The binder covers a mostly helical surface on the InsJ-like helix-turn-helix domain-containing protein of insertion element IS150, from an unclassified Lactococcus. Tyrosines and leucines share this surface with lysines, glutamates and a glycine-rich loop.

Target sequence: MRSFLMVKYSYELKRQVIQDYLEGLGGYKKLAQKYGLPTKSIILQWLNVYEYYGFEGLKRKRKKRTYSREFKLNAVEYYLSKDISYCEAANQLDIDAPTLLTAWVLKYNKYGTNAFRNNGKRQL

Starting minibinder, 66 residues: SPALARVARRLVRIDRRRYKRFVAANGGSISDEQEEAFHRRQARRIKAIMAEARRFVRLHGHHHHQ

The predicted pose of the binder on its target:
Amino acid sequence: MRSFLMVKYSYELKRQVIQDYLEGLGGYKKLAQKYGLPTKSIILQWLNVYEYYGFEGLKRKRKKRTYSREFKLNAVEYYLSKDISYCEAANQLDIDAPTLLTAWVLKYNKYGTNAFRNNGKRQL
Amino acid sequence: SPALARVARRLVRIDRRRYKRFVAANGGSISDEQEEAFHRRQARRIKAIMAEARRFVRLHGHHHHQ
């Protein structure tokens, strides 16, 4: 859905639309109008996902990421070299949450370049 | 319930296929009136099948293992 790719619809909305469909409360266009969706194509996309993966496929999926030691060090050094917020840095570096970067910076401040060694398993 | 979820997903698959065939049979484009009529018919079918699936799950919930 190109025109709304920057707008993320909640799982609860998607679930309710599909439940209404399964209860026979309307077709694609009627449900799009009911829930204020810009086109019925959005619902068709959700139904396609639902067909193959059920409701679990409609949840916003953050791929569970593990970050390498080198990536974390580079991210911290990037942040420290720029006068930007944690949120801005996390967005620029495609880090899932600013709180991850916050935690990495705290570790780096405490342990320096040894902050993310795997021997002690003190990683996020 | 896993059985109900399986039925619901199959219904969605079948309904999507029926919709595509309906649109194709009408030259690749349908009016709003045609679309609502299609979905009104499918709503009756979906309701009936889901009601039967729920009844089936209730009946077999008492005799699951023999």

Two binder helices meet the target. The first runs past target Tyr21, Leu22 and the stretch from Leu47 to Tyr52, while the second follows the glycine-rich loop and reaches target Lys29 and Lys40. Every structure and every effect on binding described here comes from computation, with nothing measured in a laboratory. Each round makes one or two swaps in the reference, meaning the best design so far, and is compared with it.

Problem 1. What happens when E35D shortens an acidic side chain on the binder's second helix?

Solution. The swap is predicted to be tolerated, with no real change, so the reference stays. Binder Glu35 lies against target Lys40 and forms a salt bridge with it. Aspartate gives up the packing but keeps the bridge, which suggests that charge matters more here than length.

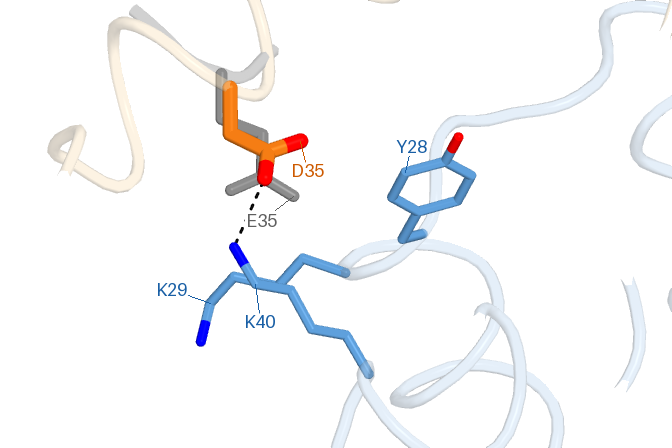
E35D with target Tyr28, Lys29 and Lys40, showing the old side chain in gray, the new one in orange and target residues in blue. These views use one predicted model apiece and draw its polar contacts as dashes; the text counts only contacts that most of the models share.

Problem 2. How does the design respond to K20R and A24R, both on the first helix?

Solution. By the model, it is about as likely to bind as before, and neither swap is kept. These binder positions make no lasting contact with the target before or after, so the arginines probably have little to act on.

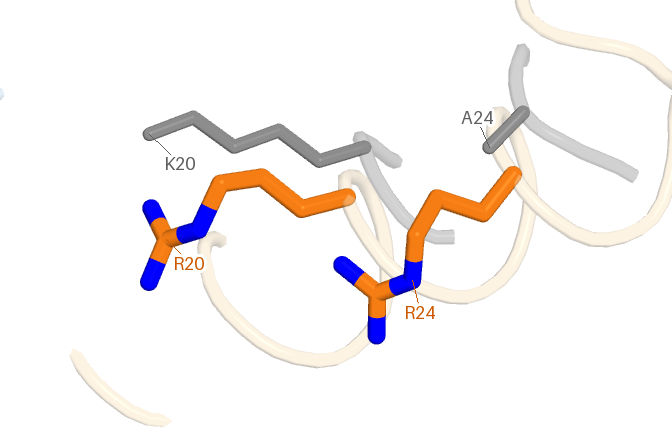
K20R and A24R, with no target residue near enough to draw.

Problem 3. What follows from R13P in the first helix?

Solution. The design is far less likely to bind, by the model, and is set aside. Binder Arg13 rests against target Glu51, whereas the proline variant cannot be placed reliably on the target. Proline lacks the backbone hydrogen that a helix uses for hydrogen bonding, so a disturbed helix may add to the cost of losing arginine.

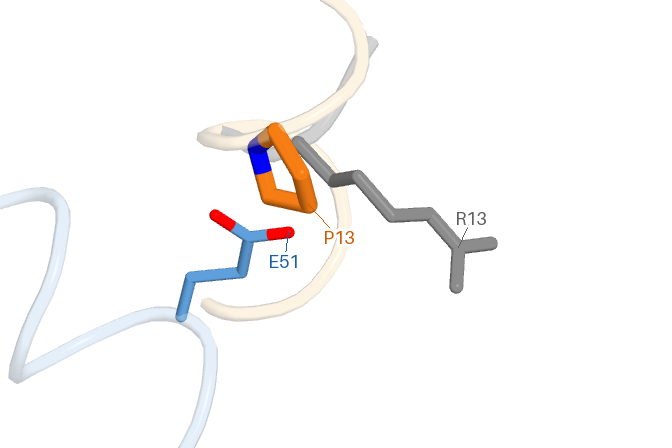
R13P with target Glu51, the variant laid onto the earlier design's pose.

Problem 4. How does a small, neutral side chain fare in E35S?

Solution. This swap is predicted to be damaging, and glutamate stays. Binder Ser35 only grazes target Lys40, where Glu35 both packs and forms a salt bridge. Since aspartate keeps that bridge and is tolerated, the missing negative charge is the likely cause.

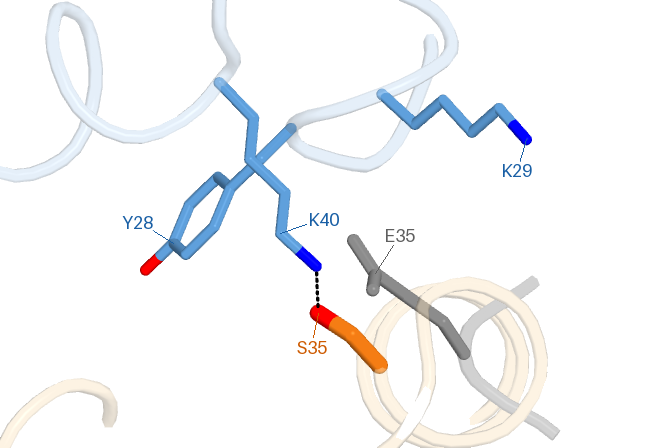
E35S beside target Tyr28, Lys29 and Lys40.

Problem 5. What if R9Y and E35F put an aromatic ring on each helix?

Solution. The pair is predicted to be severely damaging and is dropped. In the reference, binder Arg9 lies against target Tyr50 and hydrogen-bonds to the backbone of target Glu51 and Tyr52, while binder Glu35 pairs with target Lys40. The variant has no dependable position on the target. Neither ring seems able to reproduce those polar interactions, but the blame cannot be divided between them.

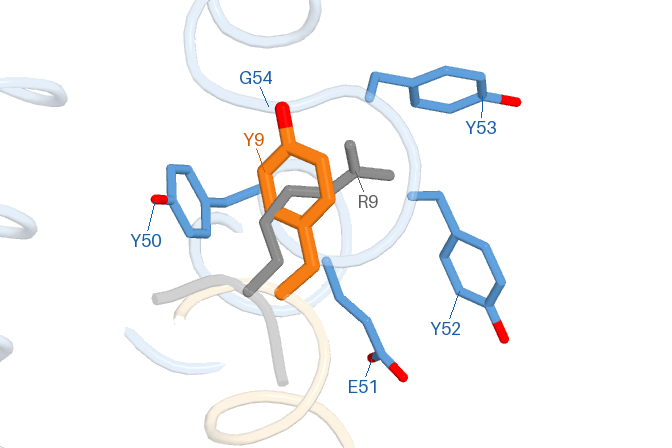
R9Y with target Tyr50, Glu51, Tyr52, Tyr53 and Gly54.

Problem 6. What does E36Y do on the second helix?

Solution. It leaves the design about equally likely to bind, by the model, and is not adopted. Like the glutamate, binder Tyr36 touches target Lys30. It adds a hydrogen bond to target Gln33, and binder Glu35 now meets target Lys29. Extra contacts evidently need not improve a prediction.

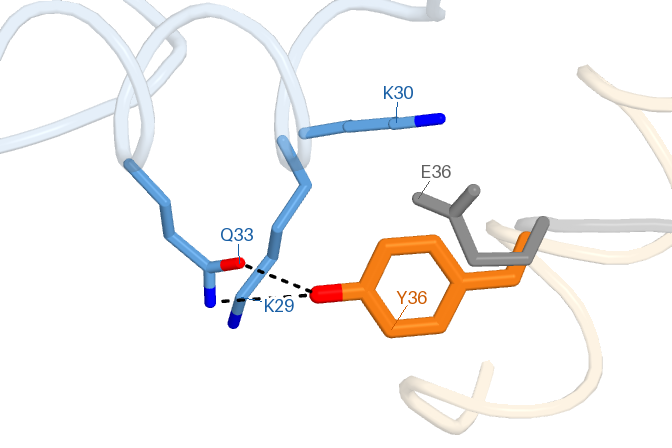
E36Y near target Lys29, Lys30 and Gln33.

Problem 7. D15N turns an acid on the first helix into an amide. What is the effect?

Solution. The swap is predicted to be advantageous, and this design becomes the reference. Binder Asn15 hydrogen-bonds to target Tyr21 just as Asp15 does, and binder Val12 now packs against that tyrosine too. A neutral amide is generally easier to withdraw from water than a charged carboxylate, which may let the helix settle against the ring while keeping the hydrogen bond.

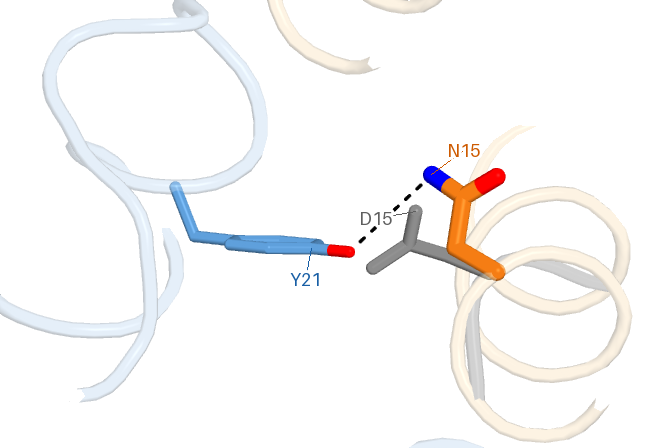
D15N with target Tyr21, the old binder laid onto the new pose.

Problem 8. With Asn15 in place, how does I46P affect the design?

Solution. By the model, binding becomes much less likely, so isoleucine remains. Binder Ile46, on the second helix, makes hydrophobic contact with target Tyr21 and Leu22. With proline, no trustworthy arrangement of the complex emerges. The swap probably both removes that packing and distorts the helix.

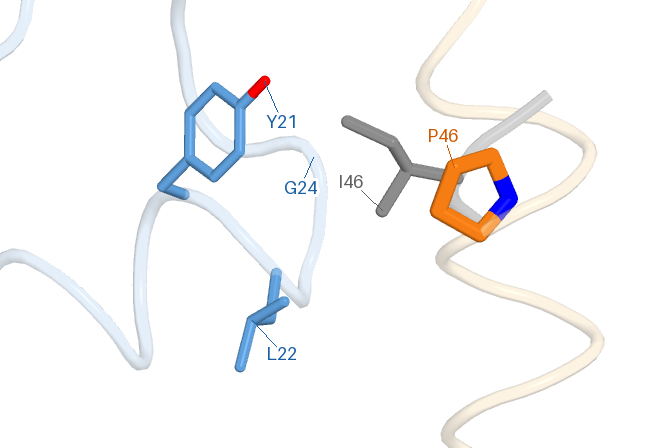
I46P with target Tyr21, Leu22 and Gly24.

Problem 9. What comes of combining R9K with I46G?

Solution. The combination is predicted to be damaging and is not kept. Binder Lys9 touches target Tyr50, Glu51 and Gly54 but lacks arginine's hydrogen bonds to the target backbone. Binder Gly46 has no side chain to lay against target Tyr21 and Leu22. Among other shifts, binder Val12 trades target Tyr21 for Glu51. Each swap removes a plausible anchor, and either could account for the result.

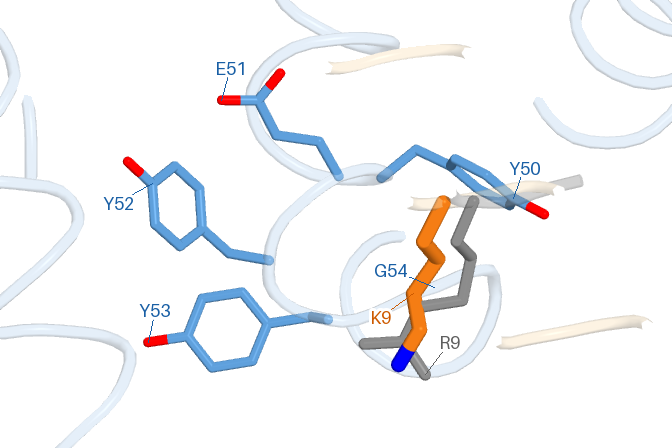
R9K beside target Tyr50, Glu51, Tyr52, Tyr53 and Gly54.

Problem 10. How do A5F, early in the first helix, and E36Y fare together?

Solution. The variant is less likely to bind, by the model, and the reference stands. Binder Ala5 only brushes target Tyr50, whereas Phe5 packs against it and target Gly54. Meanwhile, binder Arg9 loses its contact with target Tyr50 and its hydrogen bond to the backbone of Tyr52, and binder Val12 leaves target Tyr21. In this background, neither residue at binder position 36 holds a contact. The phenylalanine may be displacing Arg9, though A5F is not tested alone.

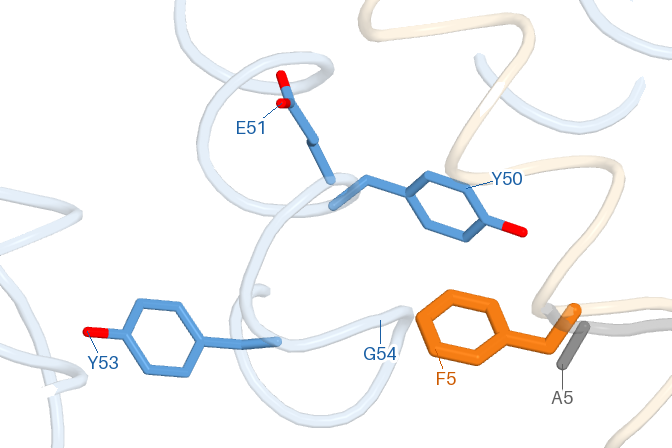
A5F with target Tyr50, Glu51, Tyr53 and Gly54.

Problem 11. What about E36M on its own?

Solution. Methionine is predicted to be damaging here, so glutamate is retained. Neither binder Glu36 nor Met36 touches the target consistently, and the contacts do not explain the result.

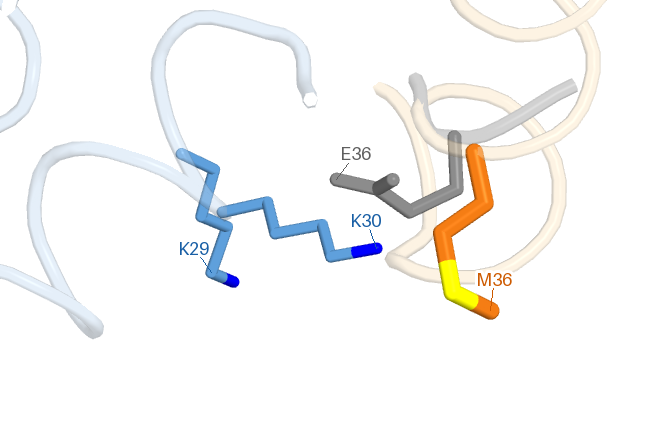
E36M near target Lys29 and Lys30.

Problem 12. What happens with A43P, where the second helix faces the target's loop?

Solution. The design becomes far less likely to bind, by the model, and is discarded. Binder Ala43 sits against target Gly24, while the proline variant finds no convincing placement. As at binder positions 13 and 46, disruption of the helix is a reasonable inference.

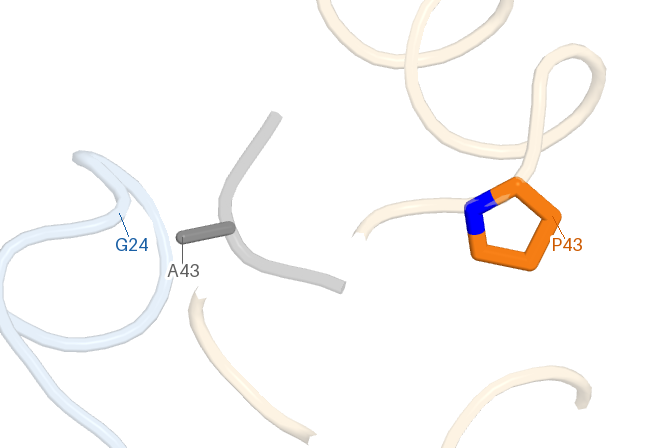
A43P with target Gly24, the variant laid onto the earlier design's pose.

Problem 13. How do Q42M and I46R, both on the second helix, change the prediction?

Solution. Together they are predicted to be damaging, and neither is carried forward. Binder position 42 has no stable contact before or after. Binder Arg46 still touches target Leu22 and hydrogen-bonds to the backbone of Tyr21 and Leu22, but lacks isoleucine's packing against Tyr21. On the first helix, binder Ala8 loses target Leu22 and Tyr50, and binder Val12 loses target Tyr21. New hydrogen bonds, including those from binder Glu35 and Glu36, seem not to repay the lost hydrophobic packing, although neither swap is isolated.

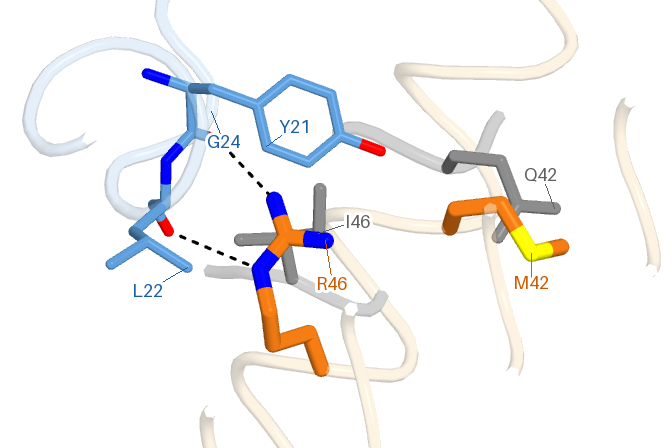
I46R and Q42M with target Tyr21, Leu22 and Gly24.

Problem 14. What results from A8P and R13W on the first helix?

Solution. By the model, this variant is less likely to bind, which leaves the reference unchanged. Binder Pro8 keeps alanine's contact with target Leu22 but loses Tyr50. Binder Trp13 keeps arginine's contact with target Glu51 and adds Tyr52. Binder Val12 and Ile46 both come away from target Tyr21. Helix strain from proline could be responsible, as could the loss of a positive charge near target Glu51.

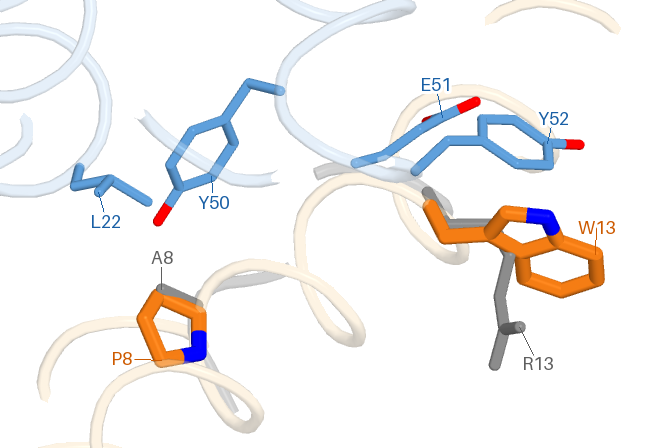
A8P and R13W with target Leu22, Tyr50, Glu51 and Tyr52.

Problem 15. What does reversing a charge with R9E do?

Solution. The swap is predicted to be highly damaging, and arginine stays. Binder Glu9 touches target Tyr50, Glu51 and Gly54, but the hydrogen bonds to the target backbone vanish. Binder Ala8 also loses target Leu22 and Tyr50, and binder Val12 loses target Tyr21. Arginine can donate hydrogen bonds to carbonyls at the end of this target helix, whereas a carboxylate cannot and may also be repelled by target Glu51.

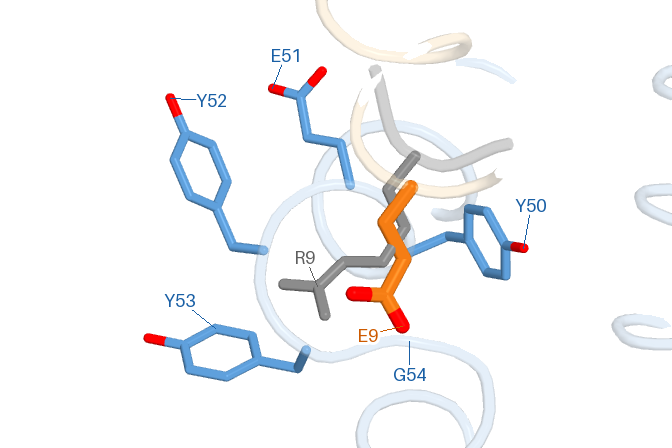
R9E with target Tyr50, Glu51, Tyr52, Tyr53 and Gly54.

Problem 16. How does the design take A5R?

Solution. It is much less likely to bind, by the model, so alanine is kept. Binder Ala5 and Arg5 each make only glancing contact with target Tyr50, leaving this large effect unexplained by the contacts.

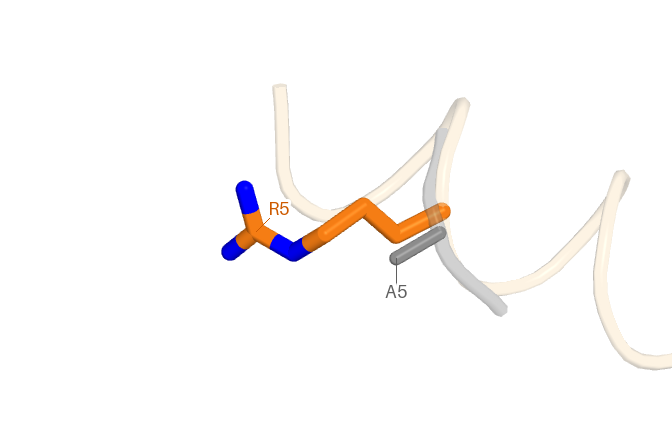
A5R, with no target residue near enough to draw.

Problem 17. H39S shrinks one side chain facing the target's loop, and A43Q lengthens another. What is the outcome?

Solution. The design is more likely to bind, by the model, and both swaps join D15N in the reference. Binder His39 lies against target Gly27 and Tyr28, whereas Ser39 merely skims Gly27. Binder Gln43 keeps alanine's contact with target Gly24 and extends to Gly26, while binder Lys47 loses target Glu23. Glycines leave the loop's backbone accessible, which may suit a long polar side chain, but the gain can be assigned only to the pair.

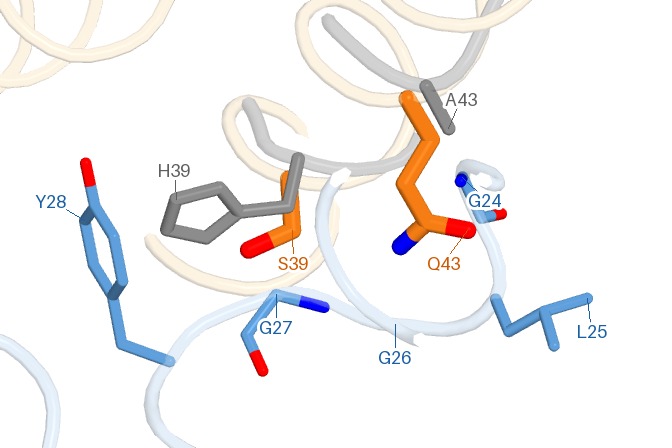
A43Q and H39S with target Gly24, Leu25, Gly26, Gly27 and Tyr28.

Problem 18. What happens when R16L puts a hydrophobic side chain in place of a charged one on the first helix?

Solution. Leucine is predicted to be advantageous and enters the reference. Binder Arg16 packs against target Leu47 and Asn48, hydrogen-bonds to Asn48 and forms a salt bridge with Glu51. Leu16 keeps only the packing. Binder Arg9 and Val12 gain contact with target Glu51, and Arg9 also reaches target Gly54, though binder Lys47 leaves target Gly24. A compact nonpolar group may suit target Leu47 well enough to outweigh the lost polar bonds.

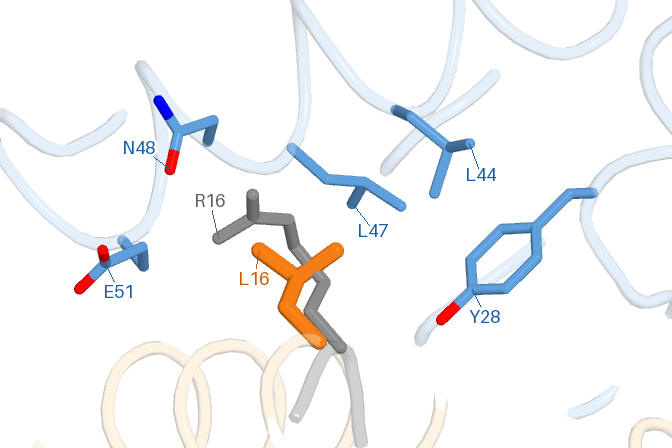
R16L with target Tyr28, Leu44, Leu47, Asn48 and Glu51.

Problem 19. What does A24R do by itself in this reference?

Solution. It is predicted to be tolerated, with no clear gain, and is not taken up. As in round 2, neither alanine nor arginine at binder position 24 keeps a contact with the target.

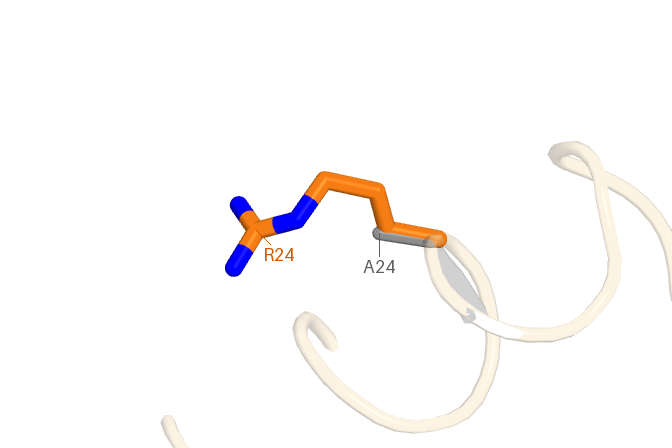
A24R, with no target residue close enough to be shown.

The best design overall comes from round 18 and carries D15N, R16L, H39S and A43Q. By the model, it is far more likely to bind than the starting design, and its interface is predicted with confidence.

Final sequence: SPALARVARRLVRINLRRYKRFVAANGGSISDEQEEAFSRRQQRRIKAIMAEARRFVRLHGHHHHQ

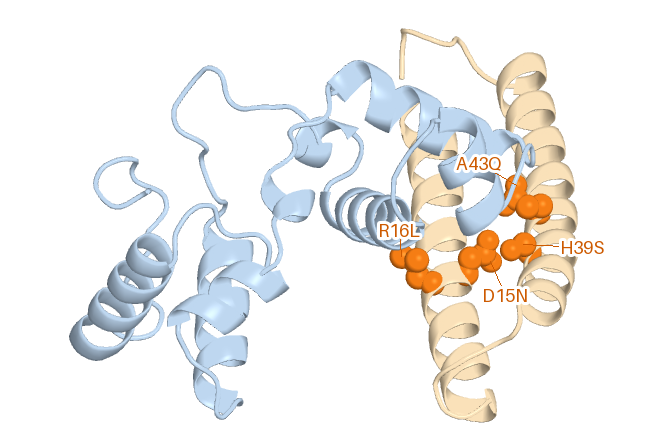
The whole final complex, with the target in pale blue, the binder in pale orange and side chains that differ from the start as orange spheres.

On the binder's first helix, the predictions favor arginine at position 9, where it hydrogen-bonds to the backbone of target Glu51 and Tyr52, and at position 13, where it ends up in a salt bridge with target Glu51. Around these they favor compact nonpolar side chains: binder Ala8 against target Leu22 and Tyr50, binder Val12 among target Tyr21, Leu47 and Tyr50, and binder Leu16 against target Leu47 and Asn48. At binder position 15, a neutral amide is preferred to an acid as the partner of target Tyr21.

On the second helix, the predictions favor an acid at position 35 for target Lys40, hydrophobic Ile46 for target Tyr21 and Leu22, and small Ser39 together with Gln43, which in the final design hydrogen-bonds to the backbone of target Gly26. Binder Tyr19 and Asp32 also make polar contacts, with target Lys40 and Lys29 respectively, but no round tests them. Binder Gln42, which ends up hydrogen-bonded to target Tyr28, is never swapped alone.

The predictions disfavor proline within either helix, an acid at binder position 9 and loss of the charge at 35. For less clear reasons, they also disfavor arginine at 5 and methionine at 36. Added contacts alone are a poor guide: the favored designs keep the backbone hydrogen bonds of binder Arg9 together with close packing against target Tyr21, Leu22, Leu47 and Tyr50.